Side-chain swaps in an antibody Fv against bacterial glutaredoxin

A proline marks this site on bacterial glutaredoxin, its ring set beside a tyrosine between the two cysteines of the protein's redox motif. An antibody Fv is modelled over it.

Target sequence: MSQPEITIYSTLVCPYCVAAKNFLKSKNLEWKEIRIDLDPAEREKMMARAKRTSVPQIFVGDVHVGGYDDMMALHREGKFEPLLAGSKE

Starting Fv: VH: QVQLQQSGPRLVRPSQTLSLTCAISGDSVNKRGLVWSWIRQSPSRGLEWLGRTHYVDVFYNDYAVSVKSRITVNPDTSRNQFTLQLNSVTPEDTALYYCARSNTPIGAGAFDYWGQGTLVTVSS VL: QSALTQPASVSGSPGQSITISCTGTSSDIGEYDYVSWYQQHPDKAPKVLLYDVSKRASGVSSRFSGSKSGNTASLTISGLQAEDQADYHCSSINDNAQHVFGGGTKLTVL

A model of the two together, with the target as the first chain:
């Protein structure tokens, strides 16, 4: 079973984005990074898709995880890892 | 009411380590969203950013390319401070050293609070 | 040498407007809107005036305004006053998330 793609919307100077990427790296996970400070159209897409204006915004496939704290909350509850397997939660 | 109070020796001999401390009041070194930097100023190079530390779940550090091999920034939550350690100094490291804060929700590239400055002379 | 280029000095008379330029590259000022400006009086730490190119820091007079075009940012001070005599520094952030500064500009008010 292939892993869903992890997407992080980010900017150049973003402490929470650094933390999010380091967490994923510590789990040997890869991600697609979308820089909204380089591309205004991607900023608009992020806001529509996430219903949020802040970075990071993290997606696993089409599932909106949220920001760094949201991802870590899911991880502490054991709910992040099932998303990587394509679970229906 | 945020204050950054600097301390440390003002004379350092070549090849030694320069150590400076920035004590924070009215804020916390581990407050999320804040970034704590060291910046120096000399007549020949003007203002020069050296490095930063910031806290999210642990501390993360970034350093200027020009000093990356010699620099360490050490946060200390128990004393609410952060230190600069610059190894193997030469007279070219003579400068007025500042600590400074930036706030990532508001102008991530702007330093809104500065310490009073510490003039460090590197000389035999 | 400074990563960003500023004139070494500028001068003006009270009531006039002056502009200080800050030229970088496509990898910093050109690409990003992270330009900040600082005022520094003698023996004092720098004080932020503007951030994100044109936004004024809290308590900063509307006489200070900022803009950029291409790789050049500009600080404009209108209605020049004696207390504006100071050093002015620009800064930006480059592709490596490094802060870069200009060499500074000494403003003399005649």
């Amino acid at each position: 079973m292939s892993q869903p793609e992890i997407t992080i919307y980010s900017t150049l100077v973003c402490p929470y984005c650094v933390a999010a990427k380091n967490f994923l790296k510590s789990k040997n996970l890869e991600w697609k990074e979308i820089r909204i400070d380089l591309d205004p159209a991607e900023r608009e897409k992020m806001m529509a898709r996430a219903k949020r204006t802040s970075v990071p915004q993290i997606f696993v496939g089409d599932v909106h995880v949220g920001g760094y704290d949201d991802m870590m909350a899911l991880h502490r509850e054991g709910k992040f890892e099932p998303l990587l397997a394509g679970s229906k939660e | 009411q945020v204050q950054l109070q600097q301390s440390g020796p003002r004379l350092v001999r070549p090849s030694q380590t320069l150590s400076l401390t920035c004590a924070i009041s009215g804020d916390s070194v581990n407050k999320r969203g804040l970034v704590w930097s060291w910046i120096r100023q000399s007549p020949s190079r003007g203002l020069e950013w050296l490095g930063r530390t910031h806290y999210v779940d642990v501390f993360y550090n970034d350093y200027a390319v020009s000093v990356k091999s010699r620099i360490t920034v050490n946060p200390d939550t128990s004393r609410n401070q952060f230190t600069l350690q610059l190894n193997s100094v030469t007279p070219e490291d003579t400068a007025l050293y500042y600590c400074a804060r930036s706030n990532t929700p508001i102008g991530a590239g702007a330093f809104d609070y500065w310490g009073q400055g510490t003039l460090v002379t590197v000389s035999s | 040498q400074s990563a960003l280029t500023q004139p070494a000095s500028v001068s003006g008379s009270p009531g006039q407007s002056i502009t200080i330029s800050c030229t970088g590259t496509s990898s910093d000022i050109g690409e990003y809107d992270y330009v900040s400006w600082y005022q520094q009086h003698p023996d004092k730490a720098p004080k932020v005036l503007l951030y994100d190119v044109s936004k004024r820091a809290s308590g900063v007079s509307s006489r200070f305004s900022g803009s950029k075009s291409g790789n050049t940012a500009s600080l404009t001070i209108s209605g020049l006053q004696a207390e504006d005599q100071a050093d002015y520094h620009c800064s930006s952030i480059n592709d490596n998330a490094q802060h870069v500064f200009g060499g500074g500009t000494k403003l003399t008010v005649l």

All structures and binding changes here are computed predictions, not laboratory measurements. Antibody residues carry HC or LC for heavy or light chain, and unprefixed residues belong to the target. Numbering runs sequentially along each chain.

At the start, the HC covers the helical stretch from Pro15 to Asn22 and reaches Tyr68 and Asp69. The LC lies against loops bearing Leu12, Val13, Asp37 and Leu38. Each trial alters the running best, initially this design, and is compared with it.

Trial 1 combines HC Arg32Leu and HC Val56Met. The arginine rests on Tyr16 and forms a salt bridge with Asp69, while the valine touches Pro15, Tyr16, Ala19 and Tyr68. The prediction places the pair far below the running best. No reliable pose emerges, so the new contacts are unknown. Leucine cannot form a salt bridge and methionine may crowd the valine's niche, but either swap could be responsible.

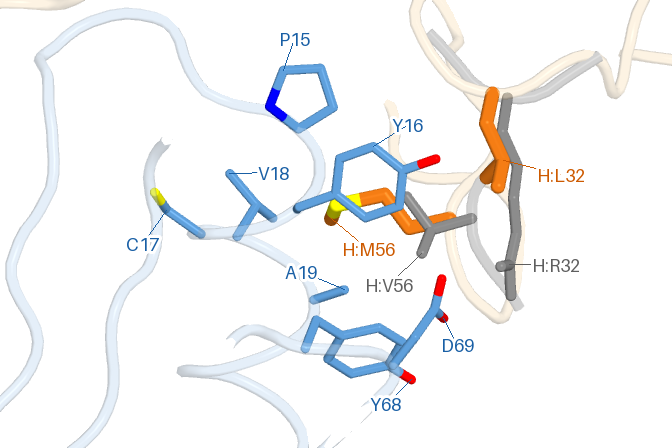
HC Val56Met and HC Arg32Leu laid onto the earlier pose, with old side chains gray, new ones orange, and target residues including Pro15, Tyr16, Tyr68 and Asp69 blue. Throughout, dashed lines are the polar contacts of just the one model drawn; the discussion ignores those that don't recur across predictions.

Trial 2 makes HC Thr104Tyr in CDR-H3, where the threonine touches only Pro15. The swap is predicted to enhance affinity greatly and joins the running best. The tyrosine spreads over Val13, Cys14 and Pro15, and LC Tyr34 gains contact with Val13. A broad ring probably covers this largely nonpolar patch, where loop meets helix, as a short side chain cannot.

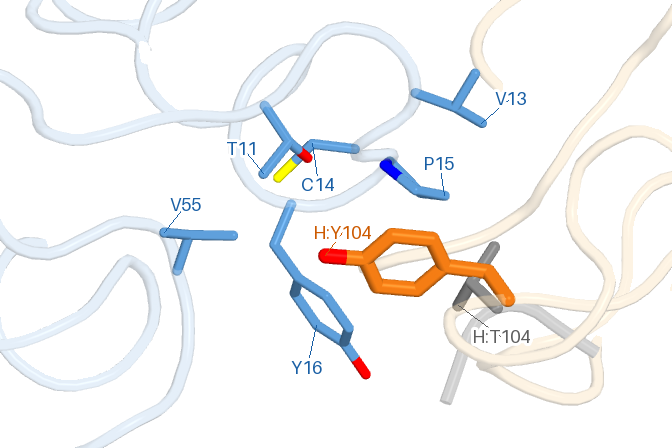
HC Thr104Tyr with target Val13, Cys14, Pro15 and Tyr16.

Trial 3 pairs HC Ala108Tyr with LC Tyr32Trp. The alanine sits against Val13, and the tyrosine lies on Leu12 and Leu38 while hydrogen bonding to Arg35. For this variant, predicted affinity declines sharply. Its placement on the target is uncertain. Both swaps add bulk and tryptophan lacks the tyrosine hydroxyl, so crowding or a lost hydrogen bond is plausible.

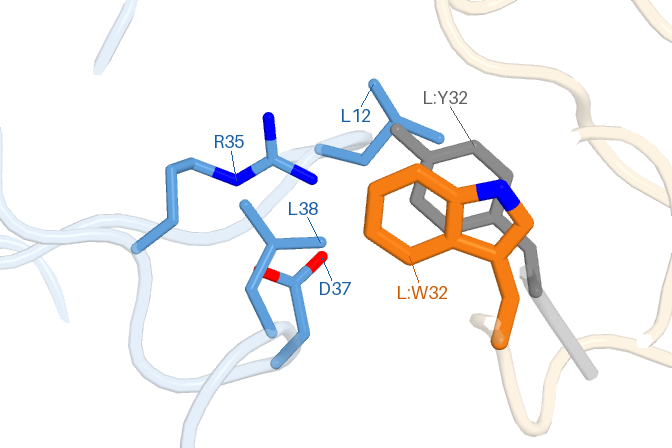
LC Tyr32Trp with target Leu12, Arg35, Asp37 and Leu38.

Trial 4 makes LC Tyr34Met and LC Asn94Asp. The tyrosine contacts Leu12 and Val13, while the asparagine only grazes Leu12. Modelling puts the variant about level with the running best, and neither swap is kept. Methionine holds Val13 but not Leu12, and aspartate stays peripheral. HC Val56 also loses Pro15 and LC Ile93 loses Val13, suggesting that the interface tolerates some loosening of its packing.

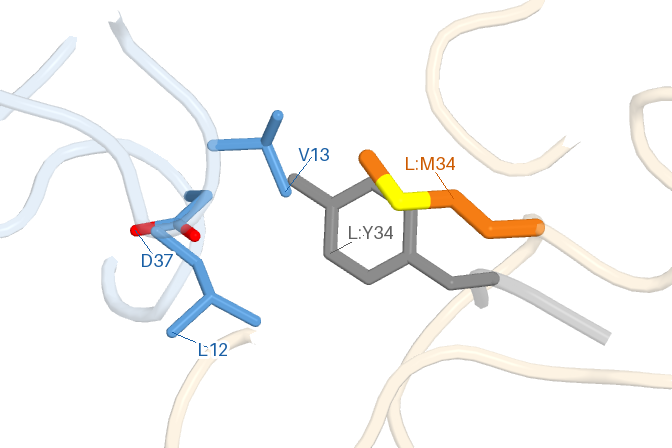
LC Tyr34Met with target Leu12, Val13 and Asp37.

Trial 5 joins HC Val35Phe to LC Ile93Val. The valine has no steady target contact, and the isoleucine leans on Leu12 and Val13. In the model, the pair seems to enhance affinity, and both swaps are carried forward. Phenylalanine reaches Val13 and Pro15, the shorter LC Val93 only brushes its partners, and HC Tyr104 gains Tyr16. The new ring may fill a gap, though neither swap is tested alone.

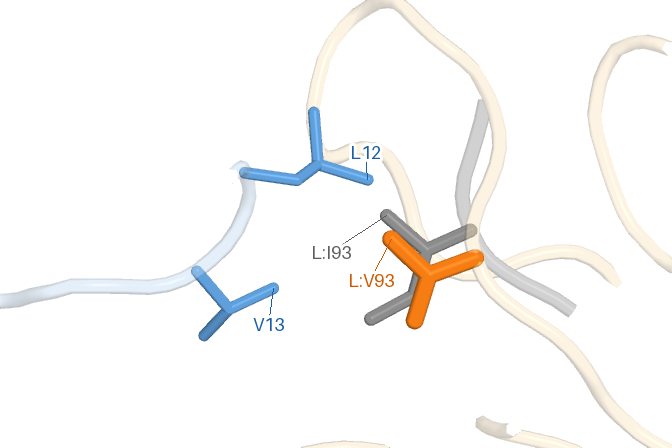
LC Ile93Val with target Leu12 and Val13.

Trial 6 makes HC Asp57Ala in CDR-H2, where the aspartate lies against Tyr68 and hydrogen bonds to it. For this variant, computed affinity declines. Alanine scarcely reaches Tyr68. Its methyl group cannot accept a hydrogen bond, which likely accounts for the loss.

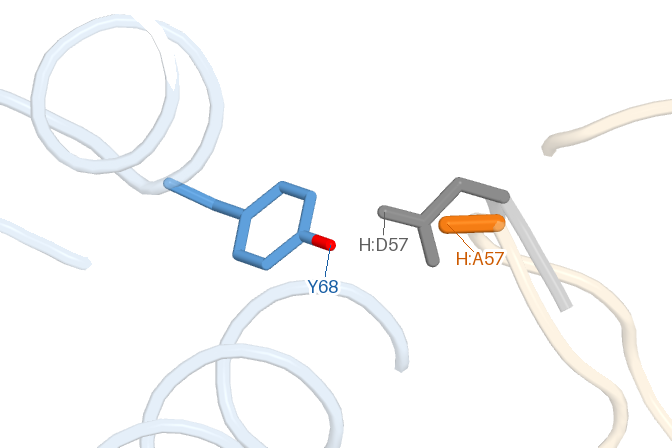
HC Asp57Ala with target Tyr68.

Trial 7 combines HC Tyr104His and LC Val93Leu. The tyrosine spans Val13 through Tyr16, while the valine skims Leu12 and Val13. The calculation ranks the pair far below the running best and yields no trustworthy pose. Histidine's smaller, more polar ring may cover the patch poorly, although the leucine could also contribute.

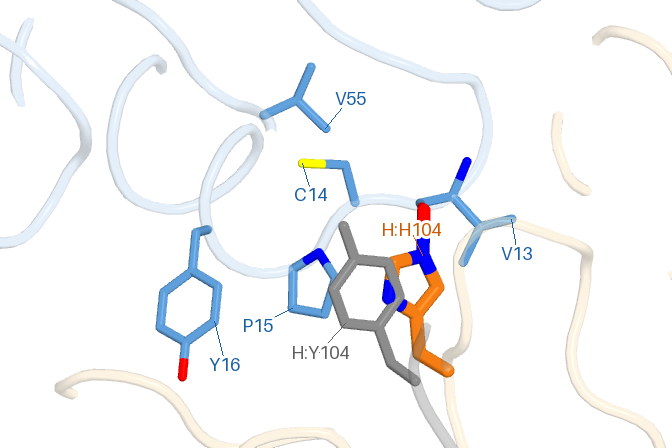
HC Tyr104His with target Val13, Cys14, Pro15 and Tyr16.

Trial 8 makes HC Asp57Leu and LC Tyr32Glu. The aspartate hydrogen bonds to Tyr68, and the tyrosine bonds to Arg35 while covering Leu12 and Leu38. Together the swaps are predicted to diminish affinity severely. The model cannot place this variant reliably. Leucine gives up a hydrogen bond acceptor, and glutamate would bring charge beside the target's leucines, so both changes may be costly.

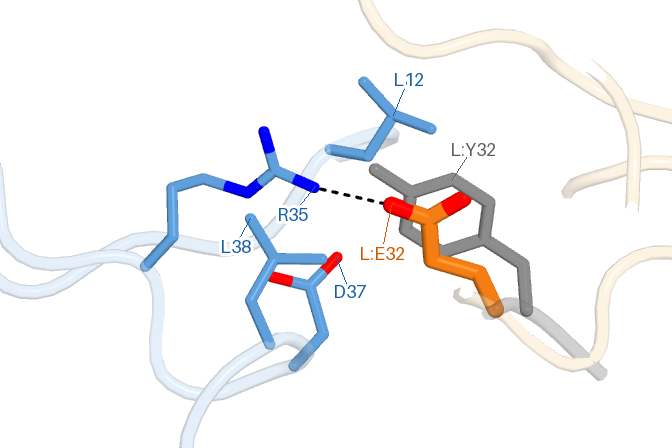
LC Tyr32Glu with target Leu12, Arg35, Asp37 and Leu38.

Trial 9 pairs HC Arg32Lys with HC Tyr104Ile. The arginine engages Tyr16 and Asp69, and the tyrosine covers Val13 through Tyr16. For this variant, expected affinity falls steeply, with no dependable pose to inspect. Lysine keeps the charge and isoleucine is hydrophobic, but each replaces a flat group, so shape may matter at one or both positions.

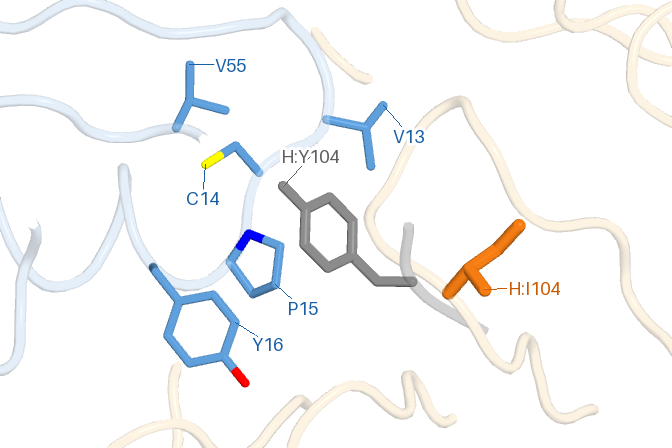
HC Tyr104Ile laid onto the earlier pose, with target Val13, Cys14, Pro15 and Tyr16.

Trial 10 makes HC Phe35Val and LC Asp95Val. The phenylalanine contacts Val13 and Pro15, and the aspartate just brushes Leu12. The prediction puts the variant roughly level with the running best, which stays unchanged. Both valines make only glancing contact. LC Tyr32 and LC Tyr34 pick up Asp37, the latter with a hydrogen bond, while HC Val56 loses Pro15 and LC Glu31 loses Leu38. The gains may offset the losses, or the phenylalanine may matter less than its contacts suggest.

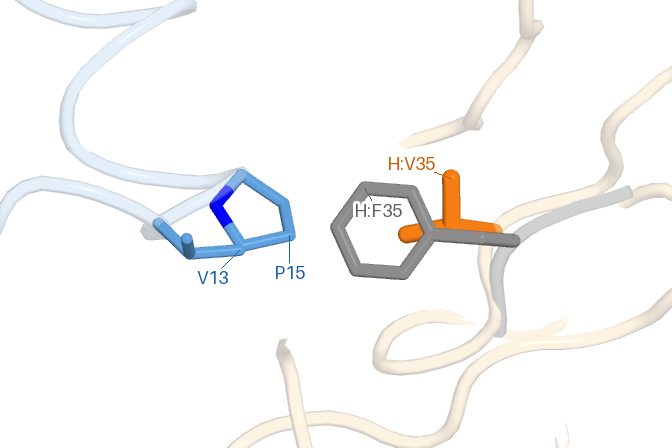
HC Phe35Val with target Val13 and Pro15.

Trial 11 combines HC Arg32Phe and HC Tyr60Phe. The arginine meets Tyr16 and Asp69, while the tyrosine lies along the helix at Val18, Ala19 and Asn22. In the model, the pair seems to diminish affinity greatly, and the pose is left unresolved. Losing the salt bridge is a likely cause, but a cost from removing the tyrosine hydroxyl cannot be excluded.

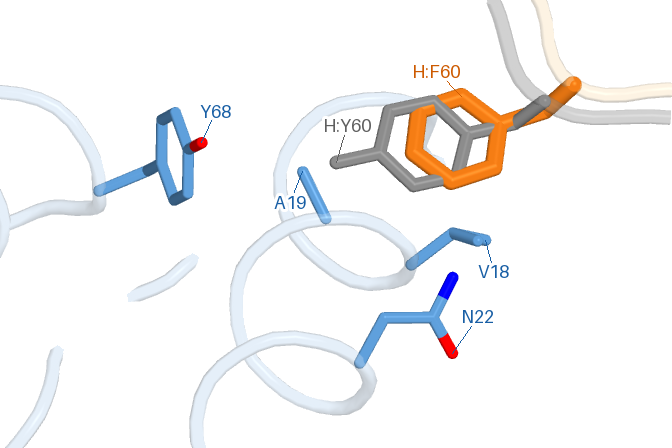
HC Tyr60Phe with target Val18, Ala19, Asn22 and Tyr68.

Trial 12 makes HC Arg32His alone, replacing the CDR-H1 residue that rests on Tyr16 and pairs with Asp69. For this variant, predicted affinity declines sharply. Histidine hydrogen bonds to Tyr16 but makes no salt bridge, and HC Tyr104 loses its Tyr16 contact. A short, mostly neutral side chain apparently cannot supply arginine's combination of reach, charge and packing.

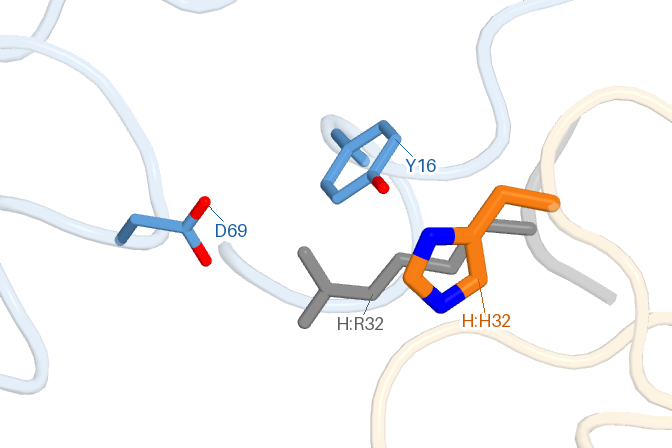
HC Arg32His with target Tyr16 and Asp69.

Trial 13 makes HC Tyr104Met, exchanging the ring that spans Val13 through Tyr16 for a flexible chain. Modelling places it far below the running best. Methionine retains only Pro15, and LC Tyr34 trades its Val13 contact for a hydrogen bond to Asp37. Hydrophobicity alone appears insufficient here without the breadth of the ring.

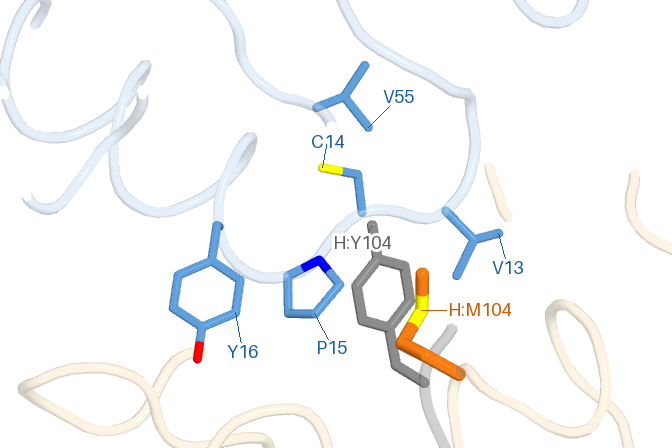
HC Tyr104Met with target Val13, Cys14, Pro15 and Tyr16.

Trial 14 pairs HC His54Phe with LC Glu31Arg. The histidine touches Pro15 and Val18 and hydrogen bonds to the Pro15 backbone, while the glutamate rests on Leu38. The pair is predicted to enhance affinity, and both swaps enter the running best. Phenylalanine keeps the packing without the hydrogen bond, and arginine still meets Leu38. A nonpolar ring may suit the helix better, or positive charge may suit the loop bearing Asp37, but the contacts do not settle it.

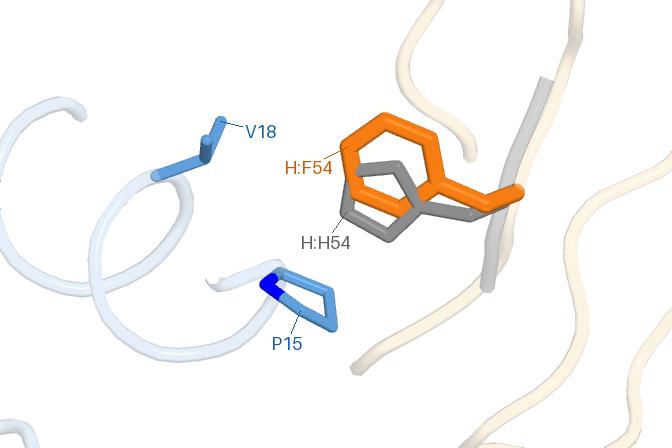
HC His54Phe with target Pro15 and Val18.

Trial 15 makes HC Ile106Val at a CDR-H3 position with no lasting target contact. For this variant, computed affinity holds about steady, and the isoleucine stays. Valine makes no lasting contact either, so trimming a methyl group probably leaves the interface undisturbed.

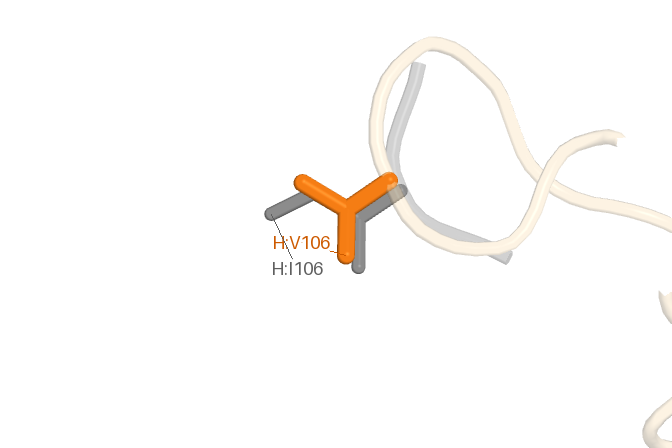
HC Ile106Val, with no target residue close enough to draw.

Trial 16 combines HC Tyr104Asp and LC Asp95Glu. The tyrosine covers Val13 through Tyr16, while the LC aspartate grazes Leu12. The calculation places the pair far below the running best. HC Asp104 touches only Pro15, and LC Glu95 remains marginal. Putting a small charged group on a nonpolar patch is the likelier cause, consistent with the loss of coverage seen with methionine.

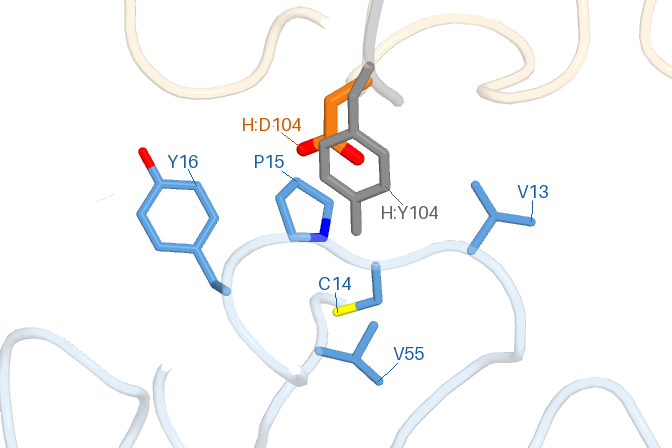
HC Tyr104Asp with target Val13, Cys14, Pro15 and Tyr16.

Trial 17 makes HC Asp57Pro and LC Ala97Gly. The aspartate hydrogen bonds to Tyr68, despite lying near the like-charged Asp69, and the alanine contacts Leu12. In the model, these swaps seem to diminish affinity severely. Proline touches Tyr68 without the bond, and glycine hardly reaches Leu12. Both swaps also alter backbone flexibility, which may compound those losses.

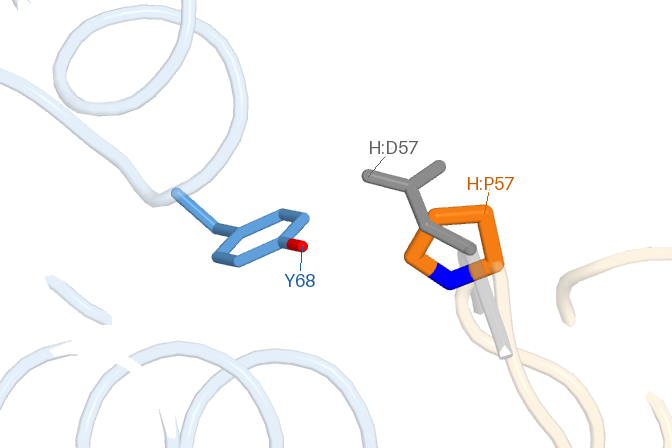
HC Asp57Pro with target Tyr68.

Trial 18 makes LC Arg31Ser and LC Tyr32Leu in CDR-L1. Both old residues touch Leu38, and the tyrosine also meets Leu12 and hydrogen bonds to Arg35. For this variant, predicted affinity declines. Serine only skims Leu38, while leucine contacts Leu12, Asp37 and Leu38 but cannot bond to Arg35. The retained packing probably does not make up for the missing bond and the shorter neighbour.

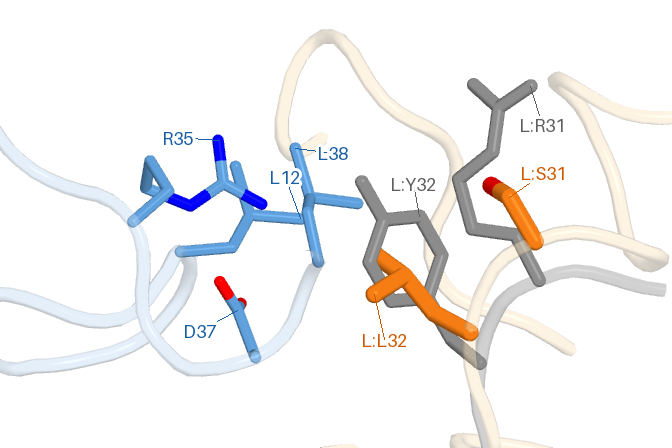
LC Tyr32Leu and LC Arg31Ser with target Leu12, Arg35, Asp37 and Leu38.

The overall best is the design from trial 14, carrying HC Val35Phe, HC His54Phe, HC Thr104Tyr, LC Glu31Arg and LC Ile93Val. It is predicted to bind far better than the start, with a confidently modelled interface.

Final Fv: VH: QVQLQQSGPRLVRPSQTLSLTCAISGDSVNKRGLFWSWIRQSPSRGLEWLGRTFYVDVFYNDYAVSVKSRITVNPDTSRNQFTLQLNSVTPEDTALYYCARSNYPIGAGAFDYWGQGTLVTVSS VL: QSALTQPASVSGSPGQSITISCTGTSSDIGRYDYVSWYQQHPDKAPKVLLYDVSKRASGVSSRFSGSKSGNTASLTISGLQAEDQADYHCSSVNDNAQHVFGGGTKLTVL

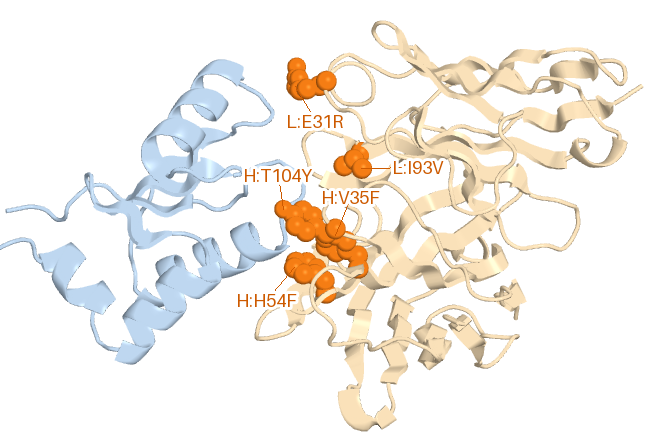
The whole final complex, with the target pale blue, the Fv pale orange and side chains that differ from the start as orange spheres.

Against this target, the predictions favor aromatic cover around Pro15, flanked by specific polar contacts. Single swaps give the clearest support to HC Tyr104 spanning Val13 through Tyr16, HC Arg32 reaching across Tyr16 to Asp69, and HC Asp57 hydrogen bonding to Tyr68.

Paired swaps suggest, less firmly, keeping LC Tyr32 for Leu12, Leu38 and Arg35, and combining HC Phe54 with LC Arg31. HC Phe35 with LC Val93 is also favored, though that phenylalanine appears dispensable in one variant. HC position 106 and LC positions 34, 94 and 95 show some tolerance.

The predictions argue against smaller or nonaromatic replacements for HC Tyr104, against giving up the HC Arg32 salt bridge or the HC Asp57 hydrogen bond, and against enlarging HC Ala108 and LC Tyr32 together.